Designing a minibinder against a putative secreted protein of Amblyomma triste

The target is a putative secreted protein from the tick Amblyomma triste, or possibly one domain of it: MASWKTSQWPFFIFILSSPCVLCDEAERSSEKFLQRTDPIFLVGFTSDSIPYVSCIRSTAVTHRSTAVNQPGGLTVRTIQYKEDKDNSGVWEWHSVEVSFTTTNDKGTTSSLSIRDITPLPDEYSAYLGTFPVVYESGECLIIGDGFLNDEGKQRCMAWGFEEEYTSLPDDCQKRYQEKCIEGWKVDDYLLSGCT

The starting design is a minibinder of 83 residues: MRRASNNPEFRRVRAEFERAFRRFVRRELRRIRTLGQGIRAFGEFAERFVARNRRRGTPDQFRSIVFYFHREFIPLVLEELAQ

Backbone model:
């Protein structure tokens, strides 16, 4: 009777107090993903807009800070990529610094602001700006361009770890297919020569 | 800087790719119904060509060919889908 309700309340409180498990997953926000020292890679994208750079990755975090007023933190990363400017078959490495600023809404990252610190050529300006976060987890970060088509899909970029070049984790791939225009995926011939 | 890709054998491979690409477009473009279908179809075509010819160039040389014709192909797909 009363003792039964009391014993159920401890179980109910324990279940409700298991937000520590949910906190762990919530702490895999875009800010935490970007501030990891592990290398991260552009492992998928809607390819109609970035056809001739390859091996896009970030192996260094050069600065990180926490936001002062509930926006996410600031992260500066070095981005490397290969480019064949003359279509000569000679691909050269380039390195630039890029800043990432997250905006959080209700404890999750709603958008990501990407700014060049090393000036990028105008042809790369489409990758700079403020973009919605489509999906975030401990294993991927998917950002969109914010321009939804009639199906509610947008062009996207998927960042992840090196092993994800061949396939995204199931949850990341499912979210990409739901929210992103088809054609993400770095083909095997794009991966060769990145080491 | 000088062009490293002026190897006569690679120029022949590039010309062969271009001819194969034009045949691929003639066969496949009208059957493409989505941008993703088009990208995958081109990727499969390019992969087959590279596999048959891998000893005739470096990975970087093939990447340059494939990227060039990918850039040529995407506008064709978008135009076809707009009909």
């Amino acid at each position: 009777m009363a003792s039964w309700k009391t014993s159920q309340w401890p179980f109910f409180i324990f279940i409700l107090s298991s937000p520590c498990v949910l906190c762990d997953e919530a702490e895999r926000s875009s800010e935490k993903f970007l501030q990891r020292t592990d290398p991260i890679f552009l492992v998928g994208f809607t390819s109609d807009s970035i056809p001739y750079v390859s091996c896009i990755r970030s192996t260094a975090v050069t600065h990180r800070s926490t936001a002062v007023n509930q926006p996410g933190g600031l992260t500066v990363r070095t981005i490397q990529y290969k480019e064949d400017k003359d279509n000569s078959g000679v691909w050269e490495w380039h390195s630039v610094e890029v800043s990432f600023t997250t905006t959080n809404d209700k404890g999750t990252t709603s958008s990501l602001s990407i700014r060049d610190i090393t000036p990028l050529p105008d042809e790369y300006s489409a990758y700079l700006g403020t973009f919605p976060v489509v999906y975030e987890s401990g294993e991927c970060l998917i950002i969109g361009d914010g321009f939804l088509n009639d199906e509610g899909k947008q062009r996207c970029m998927a960042w992840g770890f090196e092993e994800e070049y061949t396939s995204l984790p199931d949850d990341c791939q499912k979210r990409y297919q739901e929210k992103c225009i088809e054609g993400w995926k770095v083909d095997d011939y794009l991966l060769s020569g990145c080491t | 800087m000088r062009r490293a890709s002026n190897n006569p054998e690679f120029r022949r491979v590039r010309a062969e790719f271009e001819r194969a690409f034009r045949r691929f477009v003639r066969r496949e473009l009208r059957r493409i119904r989505t941008l993703g279908q088009g990208i995958r179809a081109f990727g499969e075509f390019a992969e087959r060509f590279v596999a048959r010819n891998r000893r005739r160039g470096t990975p970087d040389q093939f990447r340059s060919i494939v990227f060039y014709f990918h850039r040529e192909f995407i506008p064709l797909v978008l135009e076809e889908l707009a009909q």

The site consists mostly of target loops. Binder helix 3 lies across it, with Asp60, Arg63, Ser64 and Phe67 gathered around target Trp91, while His70, Arg71 and Ile74 meet the target stretch from Ser47 to Tyr52. Helix 2 touches target Asp48 and Gly183, and the binder's N-terminal loop and helix 1 reach target Asp86, Asn87 and Ser88.

All structures and binding outcomes here come from computed models of the complex, and none is measured. Each round makes its replacements in the parent sequence, meaning the best design so far.

1. R63K with F67M appears to improve predicted binding, and the pair enters the parent sequence. Binder Arg63 sits near the like charge of target Lys82, whereas Lys63 hydrogen-bonds to target Ser54 and the Ser192 backbone and lies against Trp91 and Leu190. Binder Met67 keeps target Trp91 and exchanges Tyr52, Val53 and Ser54 for Leu190. Less repulsion and a better fit may outweigh the lost salt bridge from binder Asp60 to target Lys82, though neither replacement is tested alone.

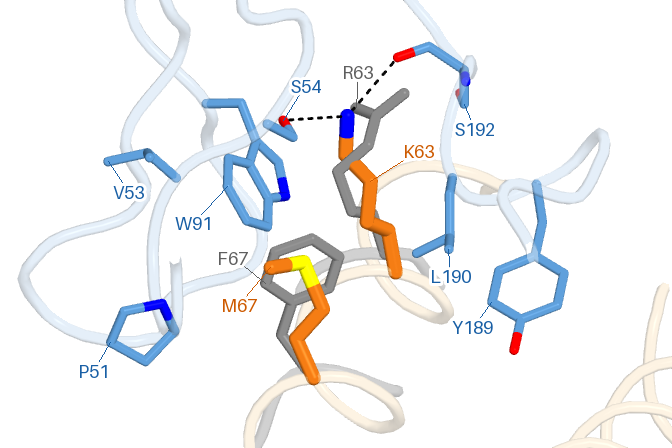
R63K and F67M near target Ser54, Trp91, Leu190 and Ser192, with old side chains gray, new ones orange and target residues blue. Only one of the repeated predictions is pictured each time, with dashes for its possible hydrogen bonds; some don't hold up in repeat predictions, and the text doesn't count them.

2. L35P, K63R and L78R leave the binder weaker in the prediction, so the parent sequence stands. Binder Arg63 retains the bond to target Ser54 but again approaches Lys82. Binder Pro35 meets target Glu182, and binder Arg78 pairs with target Asp48. The returning repulsion, or a proline straining helix 2, could cancel those gains.

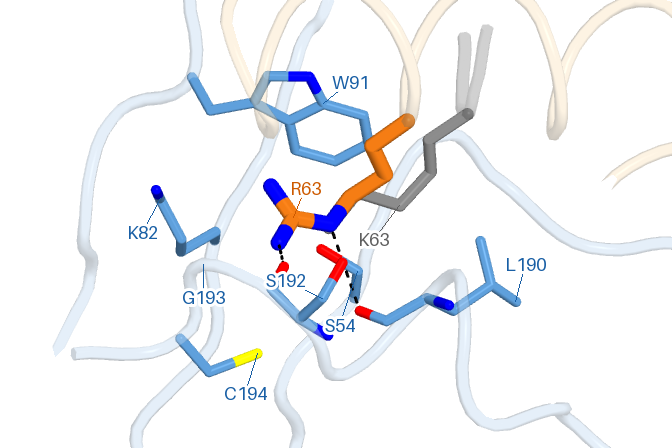
K63R with target Ser54, Lys82, Trp91, Leu190 and Ser192.

3. A46E with Q61D is computed to be strongly affinity-reducing and is discarded. In the parent sequence, binder Ala46 and Gln61 only graze target Tyr189 and Gly89, respectively. The variant cannot be placed reliably, so any explanation is tentative, but Glu46 may bring unwelcome bulk and charge toward target Tyr189 and Asp187.

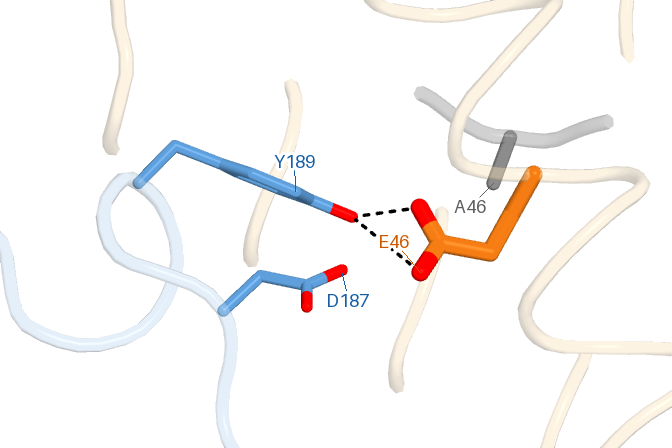
A46E with target Asp187 and Tyr189.

4. The set I39K, E47Y and R71Y is likely a setback for modelled binding and is dropped. Binder Lys39 gains target Trp184 and the Lys185 backbone, and Tyr47 removes a negative charge near target Asp187. However, binder Tyr71 rests on target Pro51 without arginine's hydrogen bond to Tyr52, and binder Ile74 leaves target Asp48. The losses along helix 3 may dominate.

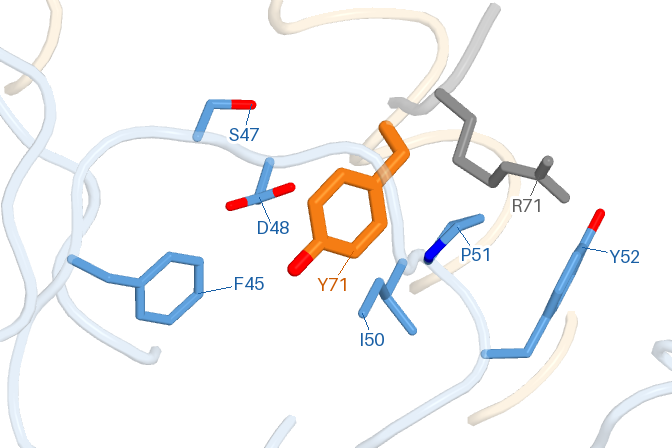
R71Y with target Asp48, Pro51 and Tyr52.

5. M67E with L78M appears to impair predicted binding severely, and neither is kept. No dependable arrangement of the complex emerges. Binder Leu78 is only marginally in contact beforehand, but Met67 lies against target Trp91 and Leu190. Burying a carboxylate on that hydrophobic surface is the more plausible cost.

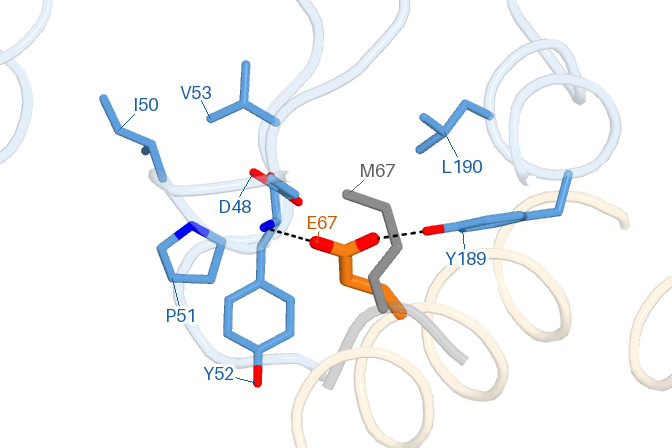
M67E with target Pro51, Tyr52, Val53 and Leu190.

6. M67I and H70F make for a weaker predicted binder, leaving the parent sequence unchanged. Binder Ile67 holds target Trp91 and Leu190 and adds Tyr52, while the ring at binder position 70 shifts from target Ser47 to Trp184. Binder Arg71 loses its packing with target Tyr52. These exchanges do not clearly explain the decline, although a beta-branched isoleucine generally suits a helix less well than methionine.

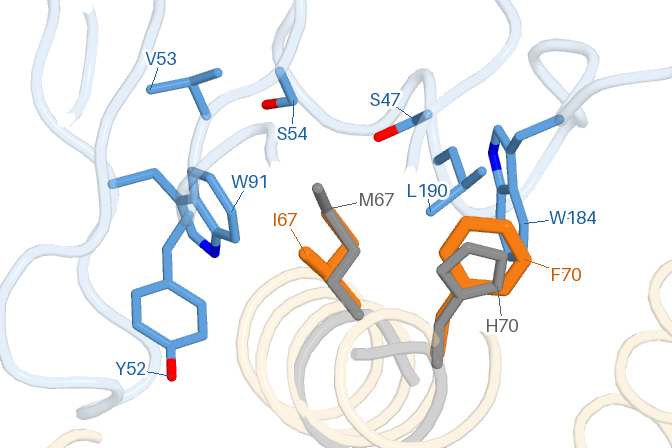
M67I and H70F with target Ser47, Tyr52, Trp91, Trp184 and Leu190.

7. F10K, P59L and Q61M register as sharply affinity-reducing in the model and are set aside. Binder Phe10 originally rests against target Ser88, while Pro59 and Gln61 just brush the target. The variant has no trustworthy docking to inspect. A charge replacing the aromatic ring, or a disturbed start to helix 3, might be responsible.

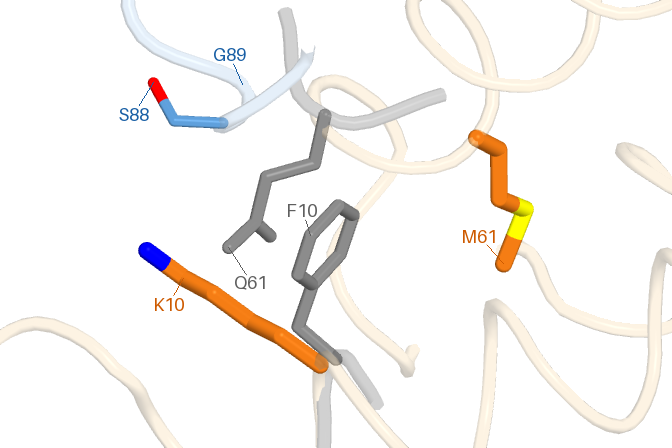
F10K and Q61M with target Ser88 and Gly89, the variant superimposed on the earlier design's pose.

8. I39N with L78E is likely an improvement in predicted binding, and both join the parent sequence. Two hydrophobic side chains that scarcely reach the target become polar ones with partners. Binder Asn39 hydrogen-bonds to the target Glu182 backbone and fits against Gly183 and Trp184, while binder Glu78 forms a salt bridge with target Arg155. Binder Met67 also picks up target Pro51 and Trp184. Matching the polar groups at this edge probably helps seat both helices.

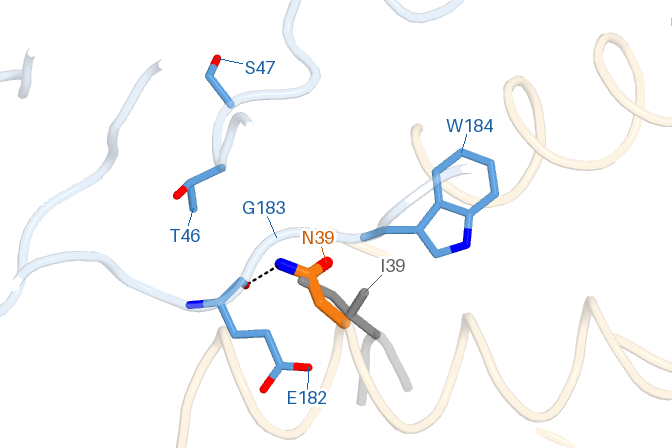
I39N with target Thr46, Glu182, Gly183 and Trp184.

9. P59A and K63R leave the binder weaker by prediction and are not retained. Binder Ala59 largely gives up proline's contact with target Tyr189. Binder Arg63 bonds to the target Leu190 backbone but loses Ser54 and again sits near Lys82. That recurring like-charge pairing suggests lysine fits better, though the alanine may share the blame.

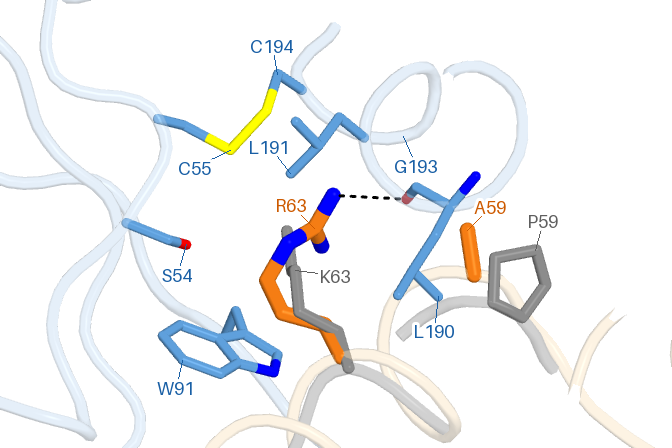
K63R and P59A with target Ser54, Trp91, Leu190 and Gly193.

10. The combination R40K, E47K and D60Y appears to impair computed binding greatly and is rejected. In the parent sequence, binder Arg40 forms a salt bridge with target Glu182, and binder Asp60 lies against target Trp91. Lys47 might be expected to suit nearby target Asp187, yet the model finds no convincing placement. Crowding by Tyr60 or loss of the arginine could be the cause.

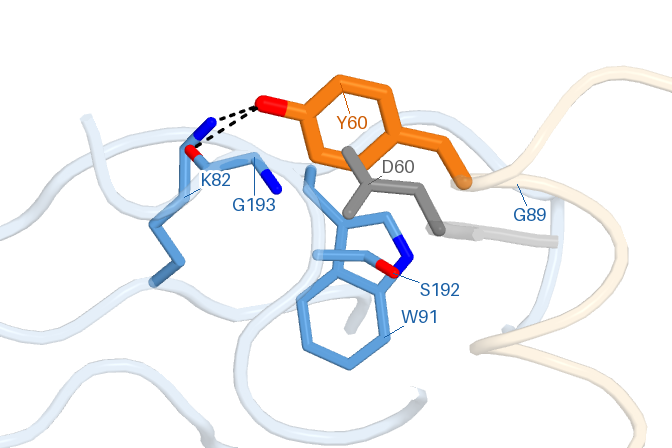
D60Y with target Lys82, Trp91 and Ser192.

11. For S5E, D60V and K63H, the prediction is a large loss of affinity, and the parent sequence stays. Binder Ser5 hardly contacts the target, but Asp60 and Lys63 both sit on target Trp91. The variant's position is uncertain. Histidine may lack the reach to bond with target Ser54, and valine removes an acidic group well suited to the start of a helix.

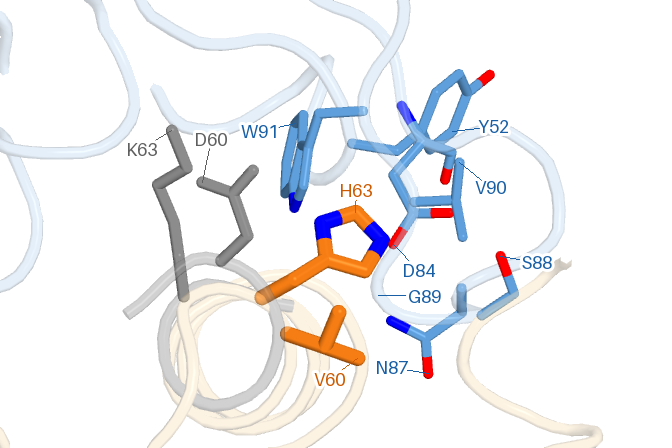
K63H and D60V with target Asp84, Gly89 and Trp91, the variant superimposed on the earlier design's pose.

12. The set L35Y, T58M and R71I is likely a wash for predicted binding and is not adopted. Binder Tyr35 keeps target Ile181, adds Thr46 and hydrogen-bonds to Asp48. Binder Ile71 covers target Pro51 and Tyr52, while Met58 finds no lasting partner. Losses elsewhere, including binder Phe42 against target Trp184, may offset the gains.

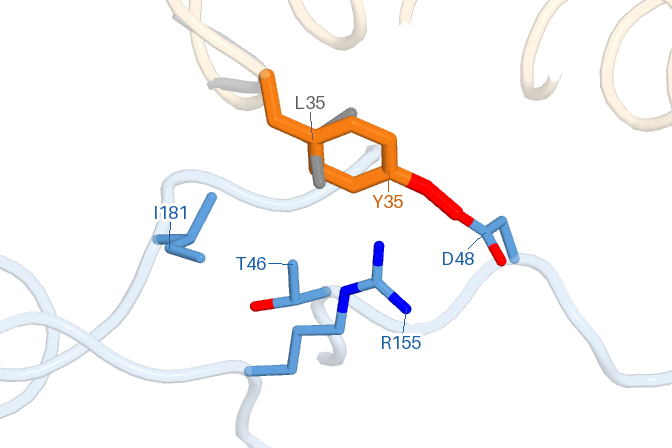
L35Y with target Thr46, Asp48, Arg155 and Ile181.

13. G36I, T58F and R71L yield a far weaker predicted binder, with no well-defined docking, and are discarded. Binder Gly36 lies just within reach of target Ile181 and Glu182, where isoleucine may not fit. Since binder positions 58 and 71 accept other hydrophobic residues in round 12, suspicion falls mainly on position 36.

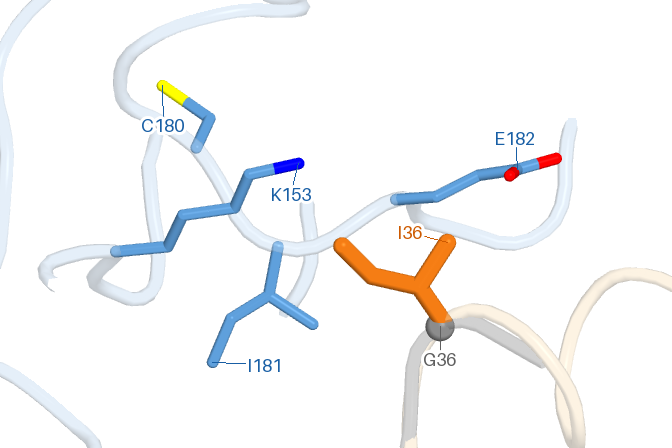
G36I with target Ile181 and Glu182, the variant superimposed on the earlier design's pose.

14. K63I, V66Y and Y68N together appear to damage modelled binding badly and are dropped. All three alter existing contacts: binder Lys63 with target Ser54, Trp91 and Leu190, binder Val66 with target Trp184, and binder Tyr68 with target Asn87. The new complex is too uncertain to read, but isoleucine cannot supply lysine's hydrogen bond, and Tyr66 may overfill its space.

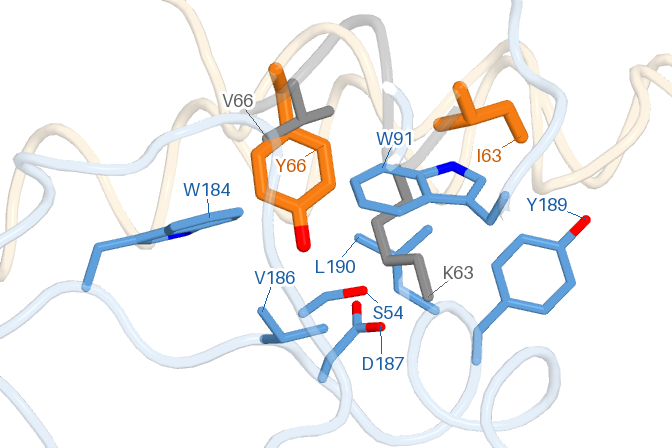
K63I and V66Y with target Ser54, Trp91, Trp184 and Leu190, the variant superimposed on the earlier design's pose.

15. R3F, N7D and G57L come out as affinity-enhancing in the prediction and pass into the parent sequence. None of the new side chains touches the target consistently. Elsewhere, binder Val66 gains target Tyr189 and binder Arg71 bonds to the target Ser49 backbone, while hydrogen bonds to target Asn87 are lost. The contacts offer no clear explanation, and the effect may be indirect.

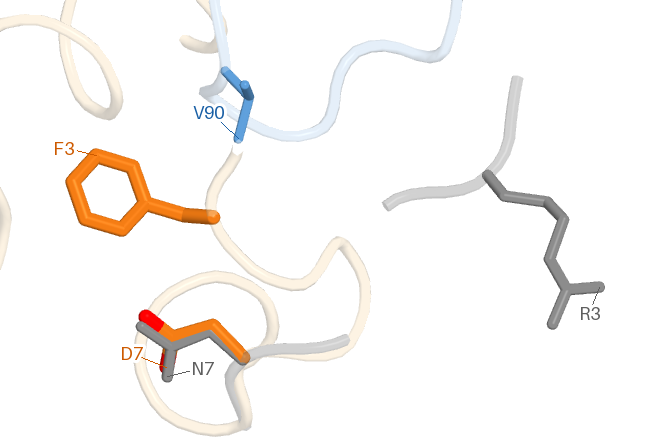
R3F and N7D with target Val90, the old binder superimposed on the new pose.

16. The set F10M, R55D and P75A is likely an improvement in computed binding and is carried forward. Binder Met10 lies on target Ser88 and Gly89, where phenylalanine covers Asn87 and Ser88. Binder Phe3 and Arg14 now engage target Asn87, and binder Ala4 pairs backbone to backbone with target Asp86. Flexible methionine may let the N-terminal region settle, although Asp55 and Ala75, both without steady contacts, could help through the binder's fold.

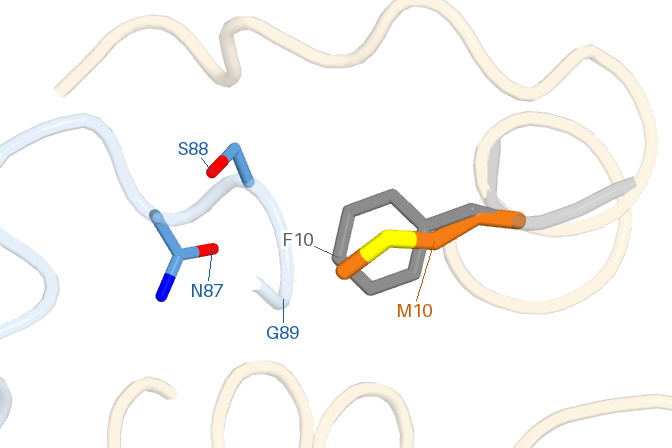
F10M with target Asn87, Ser88 and Gly89.

17. A4L, N39P and D60F leave a much weaker binder in the model, with no reliable placement, and are rejected. Proline would remove binder Asn39's hydrogen bonds to the target Thr46 and Glu182 backbones and could distort helix 2. Phenylalanine cannot reproduce binder Asp60's bond to target Ser192. Binder Leu4 could in principle keep the backbone pairing with target Asp86.

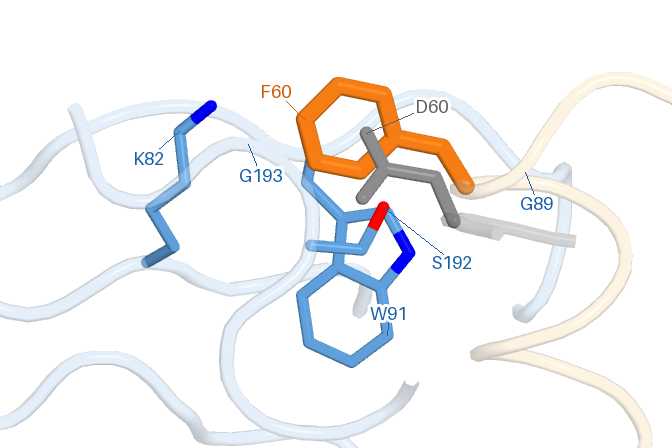
D60F with target Lys82, Trp91 and Ser192.

18. K63Q, H70F and R71F appear to impair predicted binding heavily, so the parent sequence is retained. The binder docks differently: its Gln63 meets target Thr118, and its new phenylalanines lie among target His63, Leu74, Val76 and Ile117. Losing the lysine's hydrogen bonds while adding exposed aromatic rings may favor this other patch.

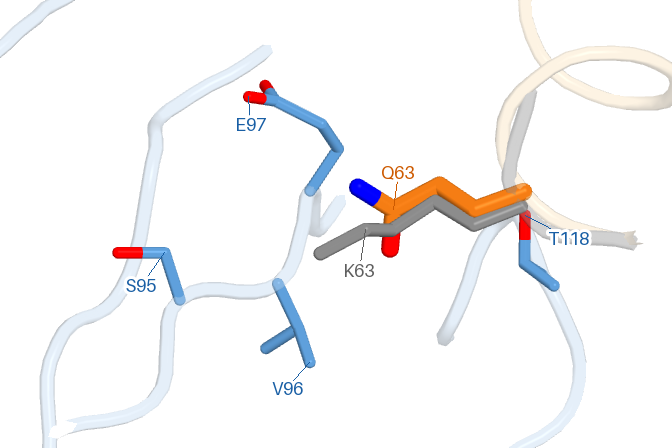
K63Q with target Ser95, Glu97 and Thr118, the old binder superimposed on the new pose.

The best design is the one from round 16, carrying R3F, N7D, F10M, I39N, R55D, G57L, R63K, F67M, P75A and L78E. It is predicted to bind far better than the start, and its interface is modelled with confidence.

Final sequence: MRFASNDPEMRRVRAEFERAFRRFVRRELRRIRTLGQGNRAFGEFAERFVARNRDRLTPDQFKSIVMYFHREFIALVEEELAQ

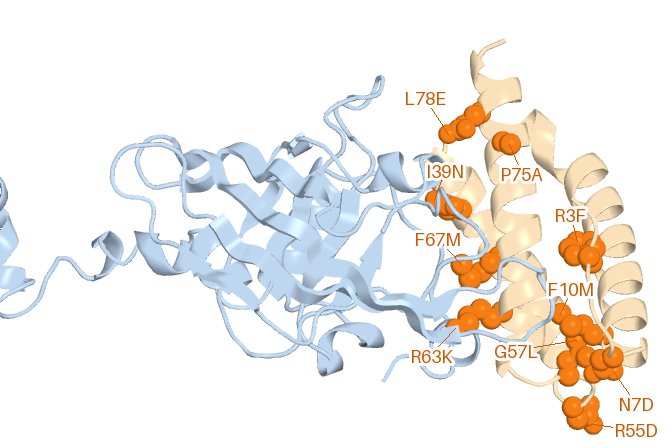
The final complex, with the target pale blue, the binder pale orange and side chains that differ from the start as orange spheres.

The predictions favor a binder whose helix 3 covers target Trp91, Trp184, Tyr189 and Leu190 with compact or flexible side chains. Binder Met67 and Val66 supply hydrophobic packing. Binder Lys63 combines packing with hydrogen bonds to target Ser54 and Ser192, and the small polar binder residues Asp60 and Ser64 hold target Trp91 and its surroundings.

Around that center, the models favor matched polar groups: an amide at binder position 39 for the target Thr46 and Glu182 backbones, arginine at 40 for target Glu182, and an acid at 78 for target Arg155. The binder's N-terminal region, including Phe3, Ala4, Met10 and Arg14, follows the target loop from Asp86 to Gly89. Binder positions 35, 58 and 71 seem to allow some variation.

The predictions disfavor designs with arginine at binder position 63, close to target Lys82, or with shorter side chains there. They also disfavor those with an acid at 67, hydrophobic or aromatic residues at 60, phenylalanine at 70, added bulk at 36, 46 or 66, or proline within helix 2. Because every replacement is tested alongside others, each of these preferences remains an inference.